# Reading an antibody interface on a HEPN domain protein

The starting design is an antibody Fv that sits across a mostly helical patch of a HEPN domain-containing protein. Every structure and effect described here is a prediction, and none rests on a binding measurement.

Target sequence: MKRVSKEWIKIAMEDLRSAECLFTFSLYRMVCYHAQQAVEKILKATLTEHEAEFSRTHNILDLCNAVEKAGHKAPLIAEDAIFLNSIYRARYPSDLGLLPSGEPTKEDADKALAIAKNVKNWLKDIEREHR

Starting design: VH: QVQLVQSGAEVKKPGASVKVSCKAFGYTFTFHVTHWVRQAPGQGLEWVGWIYPKEDITNYAQKFQGRVTMTRDTSISTAYMELSRLRSDDTAVYYCARIDPYLRAFGIWGQGTMVTVSS VL: DIQMTQSPSSVSASVGDRVTIACRASESVYNNLNWYQQRPGKAPQLLIYAATNLHSGVPSRFSGSGSGTDFTLTINSLQPEDFATYYCQQTSFSSLTFGGGTKLEIK

The predicted pose of the binder on its target:
């Protein structure tokens, strides 16, 4: 694994751990934020490992498309990527209307965590295939 | 009421193109992916692809790559699927559908558009 | 490129019978497996999502089981309105794959 890819993965794992911790404190907006960040960084790590071009973006849908072009199955359905984009944007008060409830709920945080954990498991499967 | 309403039946000759429309009601069209699924007479369901209207991002099943184009007009909440170089085995009912983001399953389907390709 | 193999392709049964339909994925789809009912001339309708959960309004005689690669749809006490074709379906970012369908004919 390339050094830059390991750096992305290290930071992504810190984001995932943060989200899990914040969930126990009912800080659901921040759970969603860190879950999205974990997914974003895992996707960027995969693209960096395969020297694939990607934009400097927080757009999960664009990153998933780039992963597909690089020859891997993206670990998300399109609707999951759109959901993560929406909760990322909802970190600002002016963008709270992008979610059905306005503010991220416990259900939103649960979903964001589940998605991030599935993407972590997908990364492990890819790493085993390259060993 | 959440609803998808499709354009009417089409009859085409081999080699032509067809463009089917799917108008969304009762939800914010640009925030949801629109999928297309077809079914030849007496056959099973076959996924064609999807479009995300807000960013004009598409993804096509490998079988249709190079022959299908999905577009949208966000001002009228309408998705389009165009299939070119039609063959007789493209004869099918074409559905648009939306996945419910919490169920991760197709909860809303259009009524279907019959496309008949014959000489 | 996950292939979904559905069996049987058709079945004939009587009202009141218990019917079981199998669906197998070529690789693990975890619980990302849905079941649809399609009546003649109609669009498909969701029955079961996430392998085991009944969609709102679906009668309790329908149930789903399985995870990973092997899944089953069961109809207990078959009713005349259950005459339809049933499809399993998995999802991914770049593709969605349906099983080939099971046509249920009521004697």
């Amino acid at each position: 694994m390339k050094r830059v890819s390991k750096e992305w993965i290290k930071i992504a794992m810190e984001d995932l751990r943060s989200a899990e911790c914040l969930f126990t404190f009912s800080l659901y907006r921040m759970v969603c934020y860190h879950a999205q960040q974990a997914v974003e960084k895992i996707l960027k790590a995969t693209l960096t490992e395969h020297e694939a071009e990607f934009s400097r973006t927080h757009n999960i849908l664009d990153l998933c498309n780039a992963v597909e072009k690089a020859g891997h199955k993206a670990p998300l359905i399109a609707e999951d990527a759109i959901f993560l984009n929406s909760i990322y944007r909802a970190r600002y008060p002016s963008d709270l209307g992008l979610l059905p409830s306005g503010e991220p709920t416990k259900e939103d945080a649960d979903k964001a965590l589940a998605i991030a954990k599935n993407v972590k498991n997908w990364l492990k499967d890819i790493e085993r295939e390259h060993r | 009421q959440v609803q998808l309403v499709q354009s009417g039946a089409e009859v085409k000759k081999p080699g032509a193109s067809v463009k089917v429309s799917c108008k969304a009601f009762g939800y914010t069209f640009t925030f949801h992916v629109t999928h297309w699924v077809r079914q030849a007479p007496g056959q099973g369901l076959e996924w064609v692809g999807w479009i995300y209207p807000k960013e004009d991002i598409t993804n096509y099943a490998q079988k249709f790559q190079g022959r299908v184009t999905m577009t949208r007009d966000t001002s009228i909440s309408t998705a389009y699927m165009e299939l070119s170089r039609l063959r007789s085995d493209d004869t099918a009912v074409y559905y648009c559908a939306r996945i419910d983001p919490y169920l991760r399953a197709f909860g809303i389907w259009g009524q279907g558009t019959m496309v008949t390709v014959s000489s | 490129d996950i292939q979904m193999t559905q069996s049987p392709s058709s079945v004939s049964a009587s009202v009141g019978d218990r019917v079981t339909i199998a669906c197998r994925a070529s690789e693990s789809v975890y619980n990302n497996l849905n079941w649809y009912q399609q009546r003649p001339g109609k669009a498909p309708q969701l029955l079961i999502y996430a392998a085991t959960n009944l969609h709102s309004g679906v009668p309790s005689r329908f149930s789903g089981s399985g995870s990973g690669t092997d899944f089953t749809l069961t109809i207990n006490s078959l009713q005349p309105e259950d005459f339809a074709t049933y499809y399993c379906q998995q999802t991914s970012f770049s593709s969605l794959t349906f099983g080939g369908g099971t046509k249920l004919e009521i004697k």

Residues are numbered sequentially along each chain, not by an antibody scheme.

Heavy-chain Val33, His35 and Ile99 surround target Glu79, while heavy-chain Arg104 rests against target Ile77 and forms a salt bridge with Asp80. Heavy-chain Trp50, Tyr52 and Ile57 cover the target's hydrophobic Leu61, Ala78 and Ile82. Light-chain Phe93 lies in a groove between the target's Leu61–Glu68 helix and its Ala74–Ala78 stretch.

This design is the first baseline. Each mutant is built on the current baseline and replaces it only if predicted to be better.

## Heavy-chain Ile57 to Tyr, Ile99 to His and Arg104 to Trp

This mutant is predicted to bind far more weakly and is set aside. It has no reliable pose, so only the old contacts offer clues. Tryptophan cannot reproduce arginine's salt bridge to target Asp80, and histidine may fit poorly where isoleucine met target Glu79.

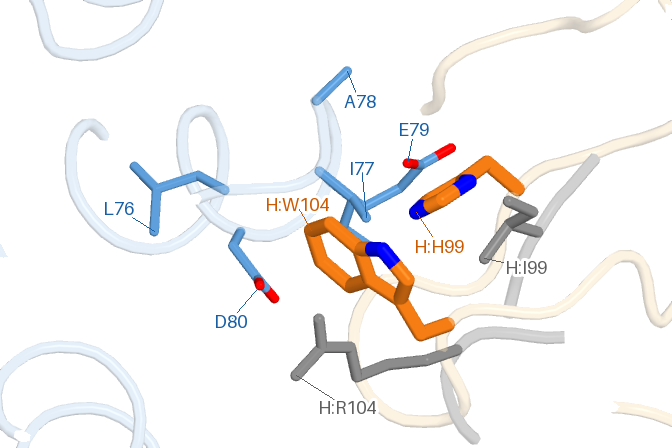
Heavy-chain Arg104 to Trp and Ile99 to His, overlaid on the baseline pose near target Ile77, Glu79 and Asp80, with old side chains gray, new ones orange and target residues blue. The close-ups each come from a single predicted structure, whose polar contacts are dashed; the description keeps to bonds found in a majority of the models.

## Heavy-chain Tyr52 to His and Glu55 to Ala, light-chain Ser94 to Pro

Together these are predicted to diminish binding sharply, and no trustworthy pose emerges. Alanine cannot keep the salt bridge to target Arg89, proline lacks serine's means of hydrogen bonding to target Glu68, and histidine offers target Leu61 and Ile82 a smaller, more polar ring. Any of these could contribute.

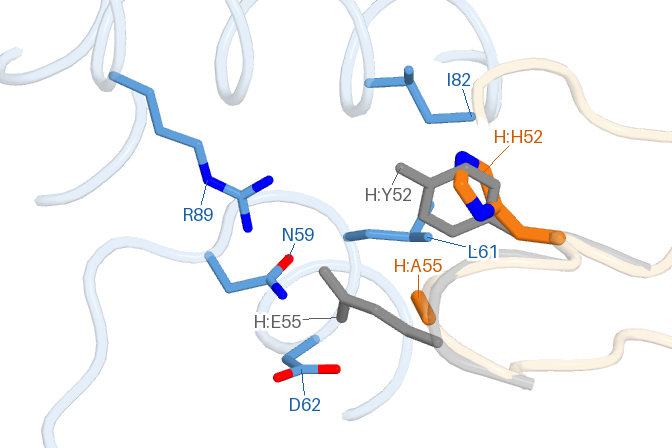
Heavy-chain Tyr52 to His and Glu55 to Ala, overlaid on the baseline pose near target Leu61, Ile82 and Arg89.

## Heavy-chain Val33 to Tyr, Ile99 to Arg and Arg104 to Tyr

The combination is predicted to be very damaging, and its placement is uncertain. An arginine near target Glu79 sounds attractive, but enlarging two of the side chains around that glutamate may crowd it. Target Asp80 also loses its original charged partner.

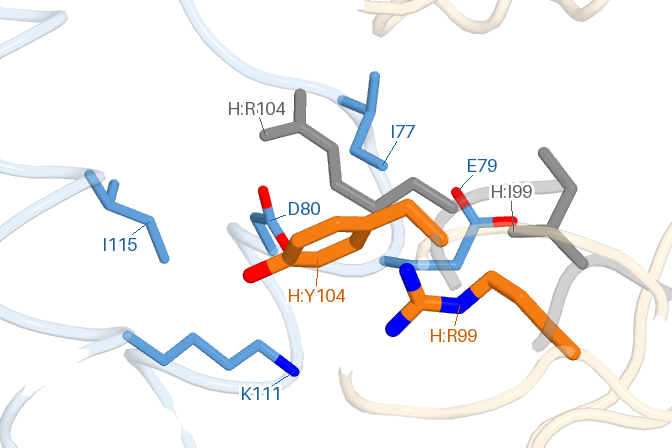
Heavy-chain Arg104 to Tyr and Ile99 to Arg, with target Ile77, Glu79 and Asp80.

## Heavy-chain Tyr52 to Arg and Arg104 to Phe

Much weaker binding is predicted for this pair. With no dependable pose, the reason is an inference: charge arrives beside the target's hydrophobic Leu61 and Ile82, and leaves the spot where target Asp80 could use it.

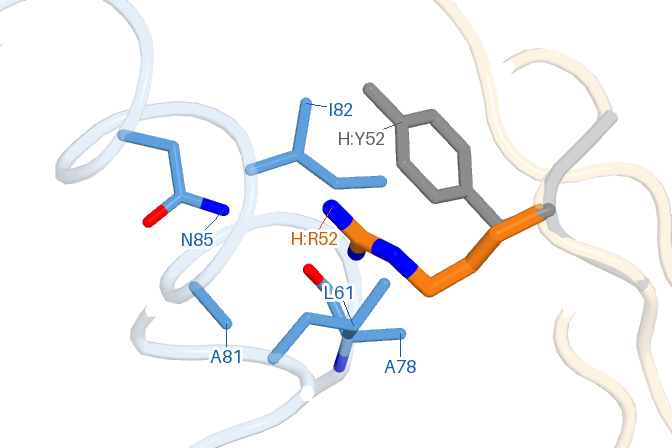
Heavy-chain Tyr52 to Arg, overlaid on the baseline pose near target Leu61 and Ile82.

## Heavy-chain Arg104 to Leu, light-chain Phe93 to Val

These mutations are predicted to diminish binding greatly, and the mutant cannot be placed with confidence. Leucine has no charge to offer target Asp80, and valine is probably too short to span the groove that phenylalanine fills.

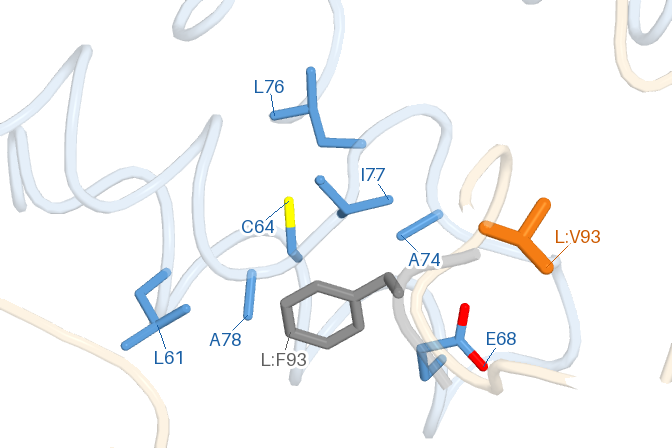
Light-chain Phe93 to Val, overlaid on the baseline pose near target Leu61, Cys64 and Leu76.

## Heavy-chain Val33 to Asn and Lys54 to Glu

This pair is predicted to be tolerated without a gain, so the baseline stands. Asparagine adds a hydrogen bond to target Glu79, and losing lysine removes a like charge near target Arg89. However, the pose shifts, breaking the light-chain hydrogen bonds to target Leu76 and Glu68. The gains and losses may cancel.

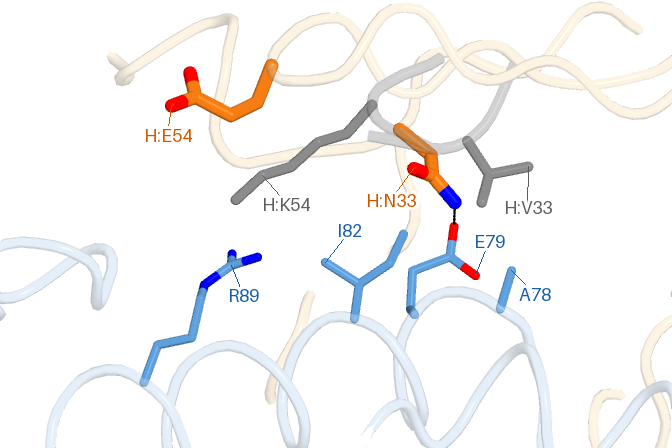
Heavy-chain Val33 to Asn and Lys54 to Glu, with target Glu79 and Arg89.

## Heavy-chain Glu55 to Ser and Ile99 to Gly, light-chain Phe93 to Leu

The mutant is predicted to bind much more weakly. All three side chains shrink: serine loses the salt bridge to target Arg89, glycine hardly reaches target Glu79, and leucine stays in the groove but lets go of target Leu61, Asn65, Leu76 and Ile77. A more loosely filled interface is the likely cost.

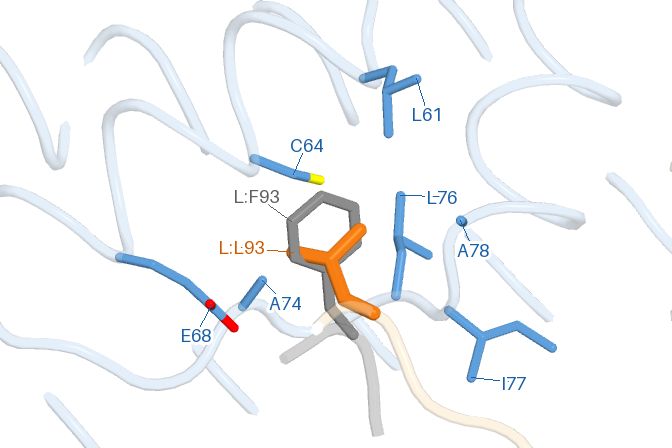
Light-chain Phe93 to Leu, with target Cys64, Glu68, Ala74 and Ala78.

## Heavy-chain Val33 to His and His35 to Asn, light-chain Phe93 to Leu

This set is predicted to be severely damaging and yields no reliable pose. Moving histidine from heavy-chain position 35 to 33 may spoil the geometry of the hydrogen bond to target Glu79, while leucine brings less surface to the groove.

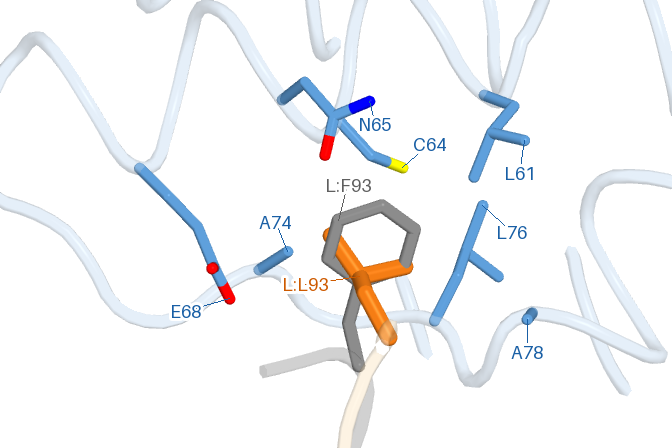
Light-chain Phe93 to Leu, with target Leu61, Asn65 and Leu76.

## Light-chain Tyr30 to His and Phe93 to Trp

These mutations are predicted to boost binding, and both enter the baseline. Histidine hydrogen bonds to target Asp125, which tyrosine only grazed. Tryptophan reaches target Ala81 and hydrogen bonds to Asn65, suggesting that the groove suits a larger ring with a donor. Heavy-chain Arg104 also gains a hydrogen bond to the backbone of target Pro75. The two mutations' contributions cannot be separated.

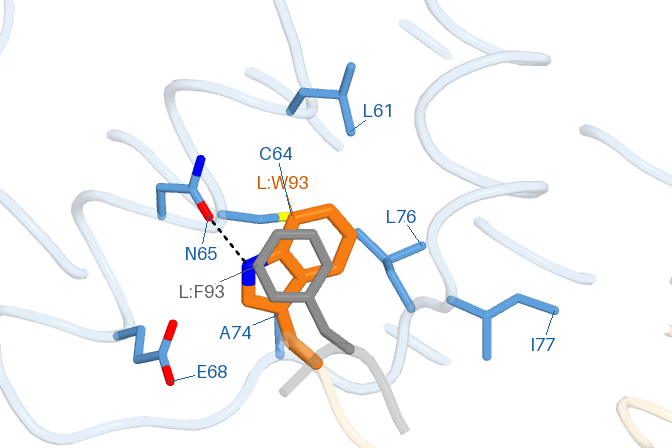
Light-chain Phe93 to Trp, with target Leu61, Asn65 and Ala74.

## Heavy-chain Trp50 to Met, Glu55 to Asp and Arg104 to Tyr

Against the new baseline, this mutant is predicted to bind far more weakly. Aspartate preserves the salt bridge to target Arg89, but methionine loses tryptophan's contacts with target Leu61 and Ile82. Tyrosine hydrogen bonds to target Asp80, which may be a poor substitute for a charge pair.

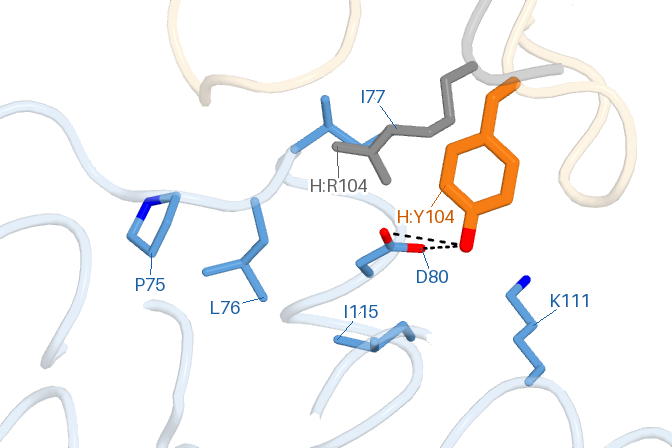
Heavy-chain Arg104 to Tyr, with target Pro75, Ile77 and Asp80.

## Heavy-chain Val33 to Lys and Ile57 to Phe

The pair is predicted to be highly damaging, leaving the pose unresolved. Lysine could in principle pair with target Glu79, but may be too long for valine's space. The isoleucine has no steady contact in this baseline, so the contacts say little about its replacement.

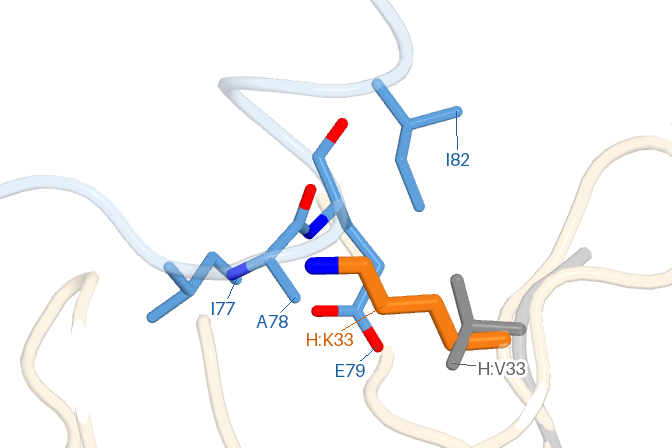
Heavy-chain Val33 to Lys, overlaid on the baseline pose near target Glu79 and Ile82.

## Heavy-chain Phe31 to Asp, light-chain His30 to Tyr and Trp93 to Phe

Predicted binding is essentially unchanged, and the baseline stays. Aspartate gives up packing against target Leu98, Leu99 and Pro100, and the restored phenylalanine lacks the bond to target Asn65. Tyrosine keeps the bond to target Asp125, however, and heavy-chain Pro101 and Tyr102 gain hydrogen bonds to target Lys111 and Asp108, perhaps compensating.

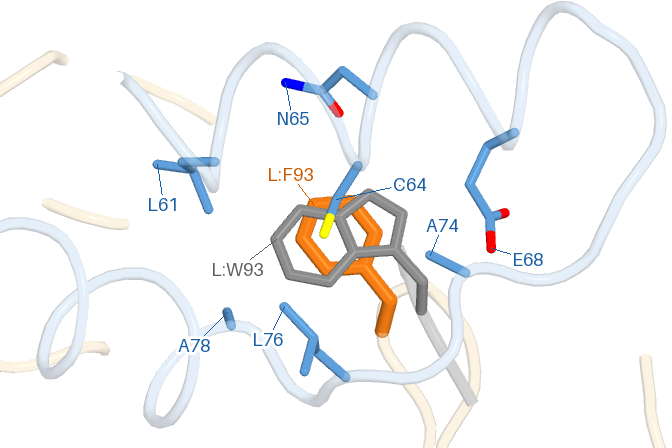
Light-chain Trp93 to Phe, with target Leu61, Asn65 and Leu76.

## Light-chain His30 to Tyr, Ser92 to Phe and Trp93 to Phe

This mutant is predicted to bind more tightly and becomes the baseline. Where serine only brushed the target, light-chain Phe92 packs against target Asn118 and Trp122. The pose shifts: light-chain Phe93 leaves the groove to rest on target Lys73, and light-chain Tyr30 hydrogen bonds to target Asn121 and Asp125.

Two of the mutations restore starting residues, so this design differs from the start only at light-chain position 92. That isolates Phe92 as the source of the predicted gain over the start, plausibly because its ring engages more of the target's surface.

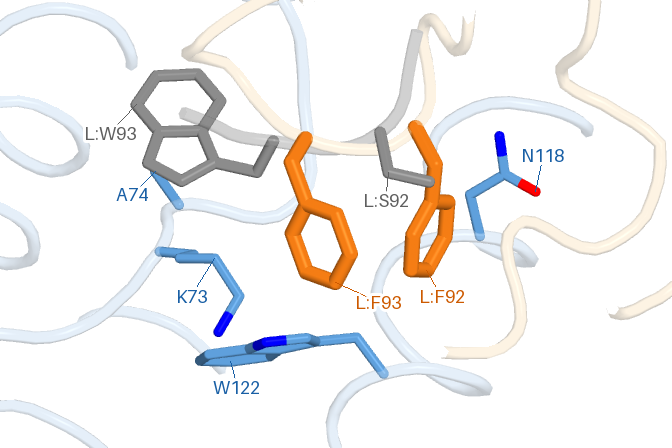
Light-chain Trp93 to Phe and Ser92 to Phe, with the old binder overlaid on the new pose near target Lys73, Asn118 and Trp122.

## Heavy-chain Phe31 to Asp, light-chain Tyr30 to His and Phe93 to Val

These changes are predicted to be tolerated but bring no gain, and are not kept. Heavy-chain position 31 has no steady contact either way, histidine maintains the bond to target Asp125, and valine still touches target Lys73. Outside the groove, light-chain position 93 apparently has little need for a ring.

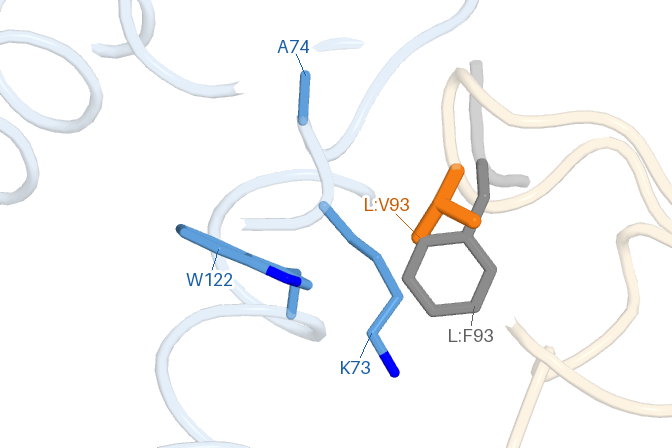
Light-chain Phe93 to Val, with target Lys73, Ala74 and Trp122.

## Heavy-chain Phe31 to Asp, Val33 to Ile and Pro101 to Arg

The mutant is predicted to bind about as well as the baseline, which remains in place. Isoleucine extends valine's packing to target Ala78 and Ile82, while aspartate finds no lasting partner. Arginine keeps proline's hydrogen bond to target Lys111, which runs through the backbone and so can survive a very different side chain.

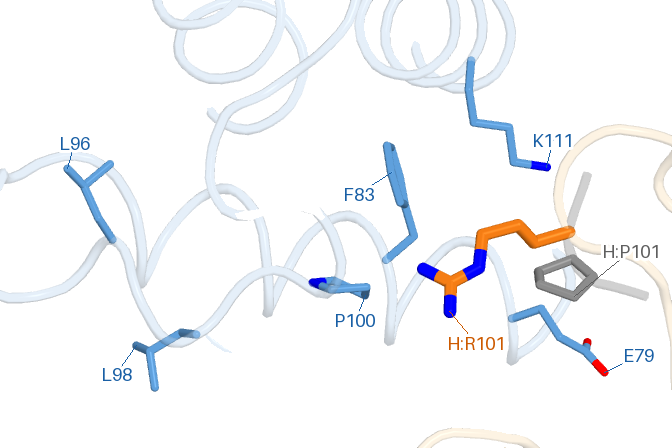
Heavy-chain Pro101 to Arg, with target Glu79, Phe83 and Lys111.

## Heavy-chain Phe31 to Asp, Tyr52 to Leu and Ile57 to Thr

This trio is predicted to be advantageous and joins the baseline. Leucine keeps hydrophobic contact with target Ile82 but loses Leu61, threonine only skims target Leu61 and Asn65, and aspartate makes no steady contact. Elsewhere, light-chain Leu96 gains packing against target Ile77. The contacts do not readily explain the improvement, though smaller side chains might let the Fv settle better.

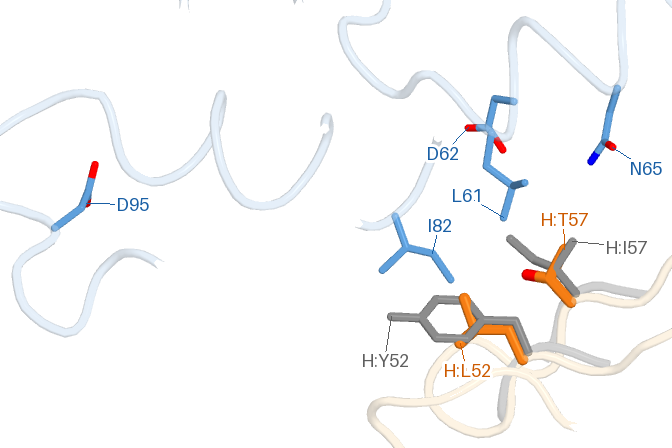
Heavy-chain Tyr52 to Leu and Ile57 to Thr, with target Leu61, Asn65 and Ile82.

## Heavy-chain Glu55 to Gly and Arg104 to Leu, light-chain Phe92 to Ser

The combination is predicted to diminish binding steeply and is dropped. Leucine touches target Asp80 without a salt bridge, and serine, despite a backbone bond to target Leu76, abandons Asn118 and Trp122. The glutamate had little contact to lose, making the other two mutations the likelier causes.

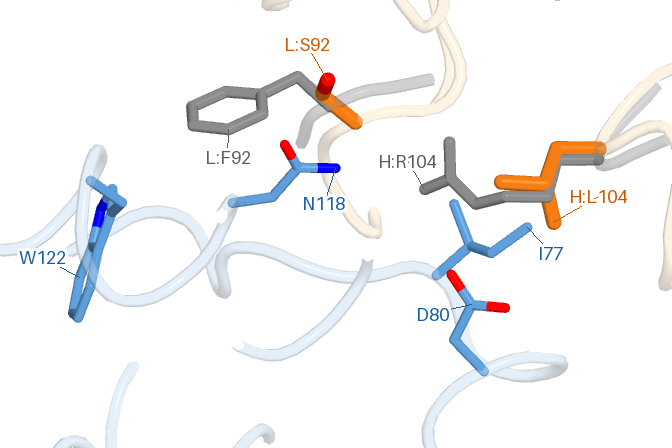
Light-chain Phe92 to Ser and heavy-chain Arg104 to Leu, with target Asp80, Asn118 and Trp122.

## The final design and what the target favors

The best design carries light-chain Ser92 to Phe with heavy-chain Phe31 to Asp, Tyr52 to Leu and Ile57 to Thr. It is predicted to bind far more tightly than the start, with a confidently modelled interface.

Final design: VH: QVQLVQSGAEVKKPGASVKVSCKAFGYTFTDHVTHWVRQAPGQGLEWVGWILPKEDTTNYAQKFQGRVTMTRDTSISTAYMELSRLRSDDTAVYYCARIDPYLRAFGIWGQGTMVTVSS VL: DIQMTQSPSSVSASVGDRVTIACRASESVYNNLNWYQQRPGKAPQLLIYAATNLHSGVPSRFSGSGSGTDFTLTINSLQPEDFATYYCQQTFFSSLTFGGGTKLEIK

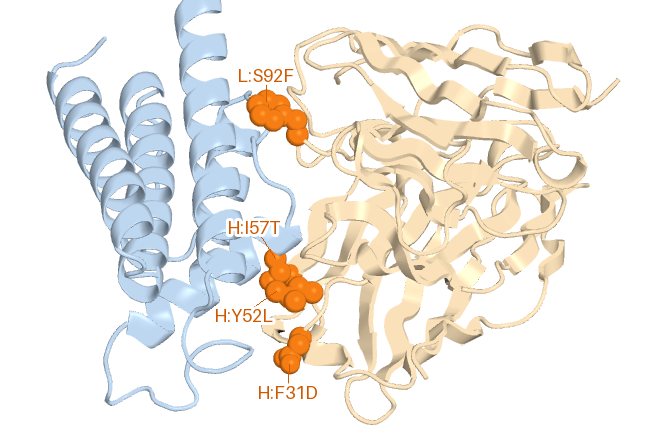
The whole final complex, with the target pale blue, the binder pale orange and side chains that differ from the start as orange spheres.

The predictions favor a firm hold on target Ile77 through Asp80. Heavy-chain Arg104 supplies a long, positive side chain for target Asp80. Every mutant replacing it fares far worse, though each also carries other mutations. Target Glu79 suits a hydrogen bond from heavy-chain His35, aliphatic packing from heavy-chain Ile99, and a compact residue at heavy-chain position 33, where Val, Ile and Asn are all accommodated.

Around that center, the predictions favor hydrophobic cover from heavy-chain Trp50 and Leu52, and an aromatic ring at light-chain position 92 against target Asn118 and Trp122. Hydrogen bonds line the rim, including heavy-chain Tyr102 to target Asp108, light-chain Tyr30 to target Asp125 and light-chain Ser94 to target Glu68.

With the caution that these mutations come in groups, the predictions argue against Tyr, His or Lys at heavy-chain position 33, His or Arg at heavy-chain position 52, and His, Arg or Gly at heavy-chain position 99. They also disfavor shrinking light-chain Phe93 while it occupies the groove, although valine is tolerated there once light-chain Phe92 is present.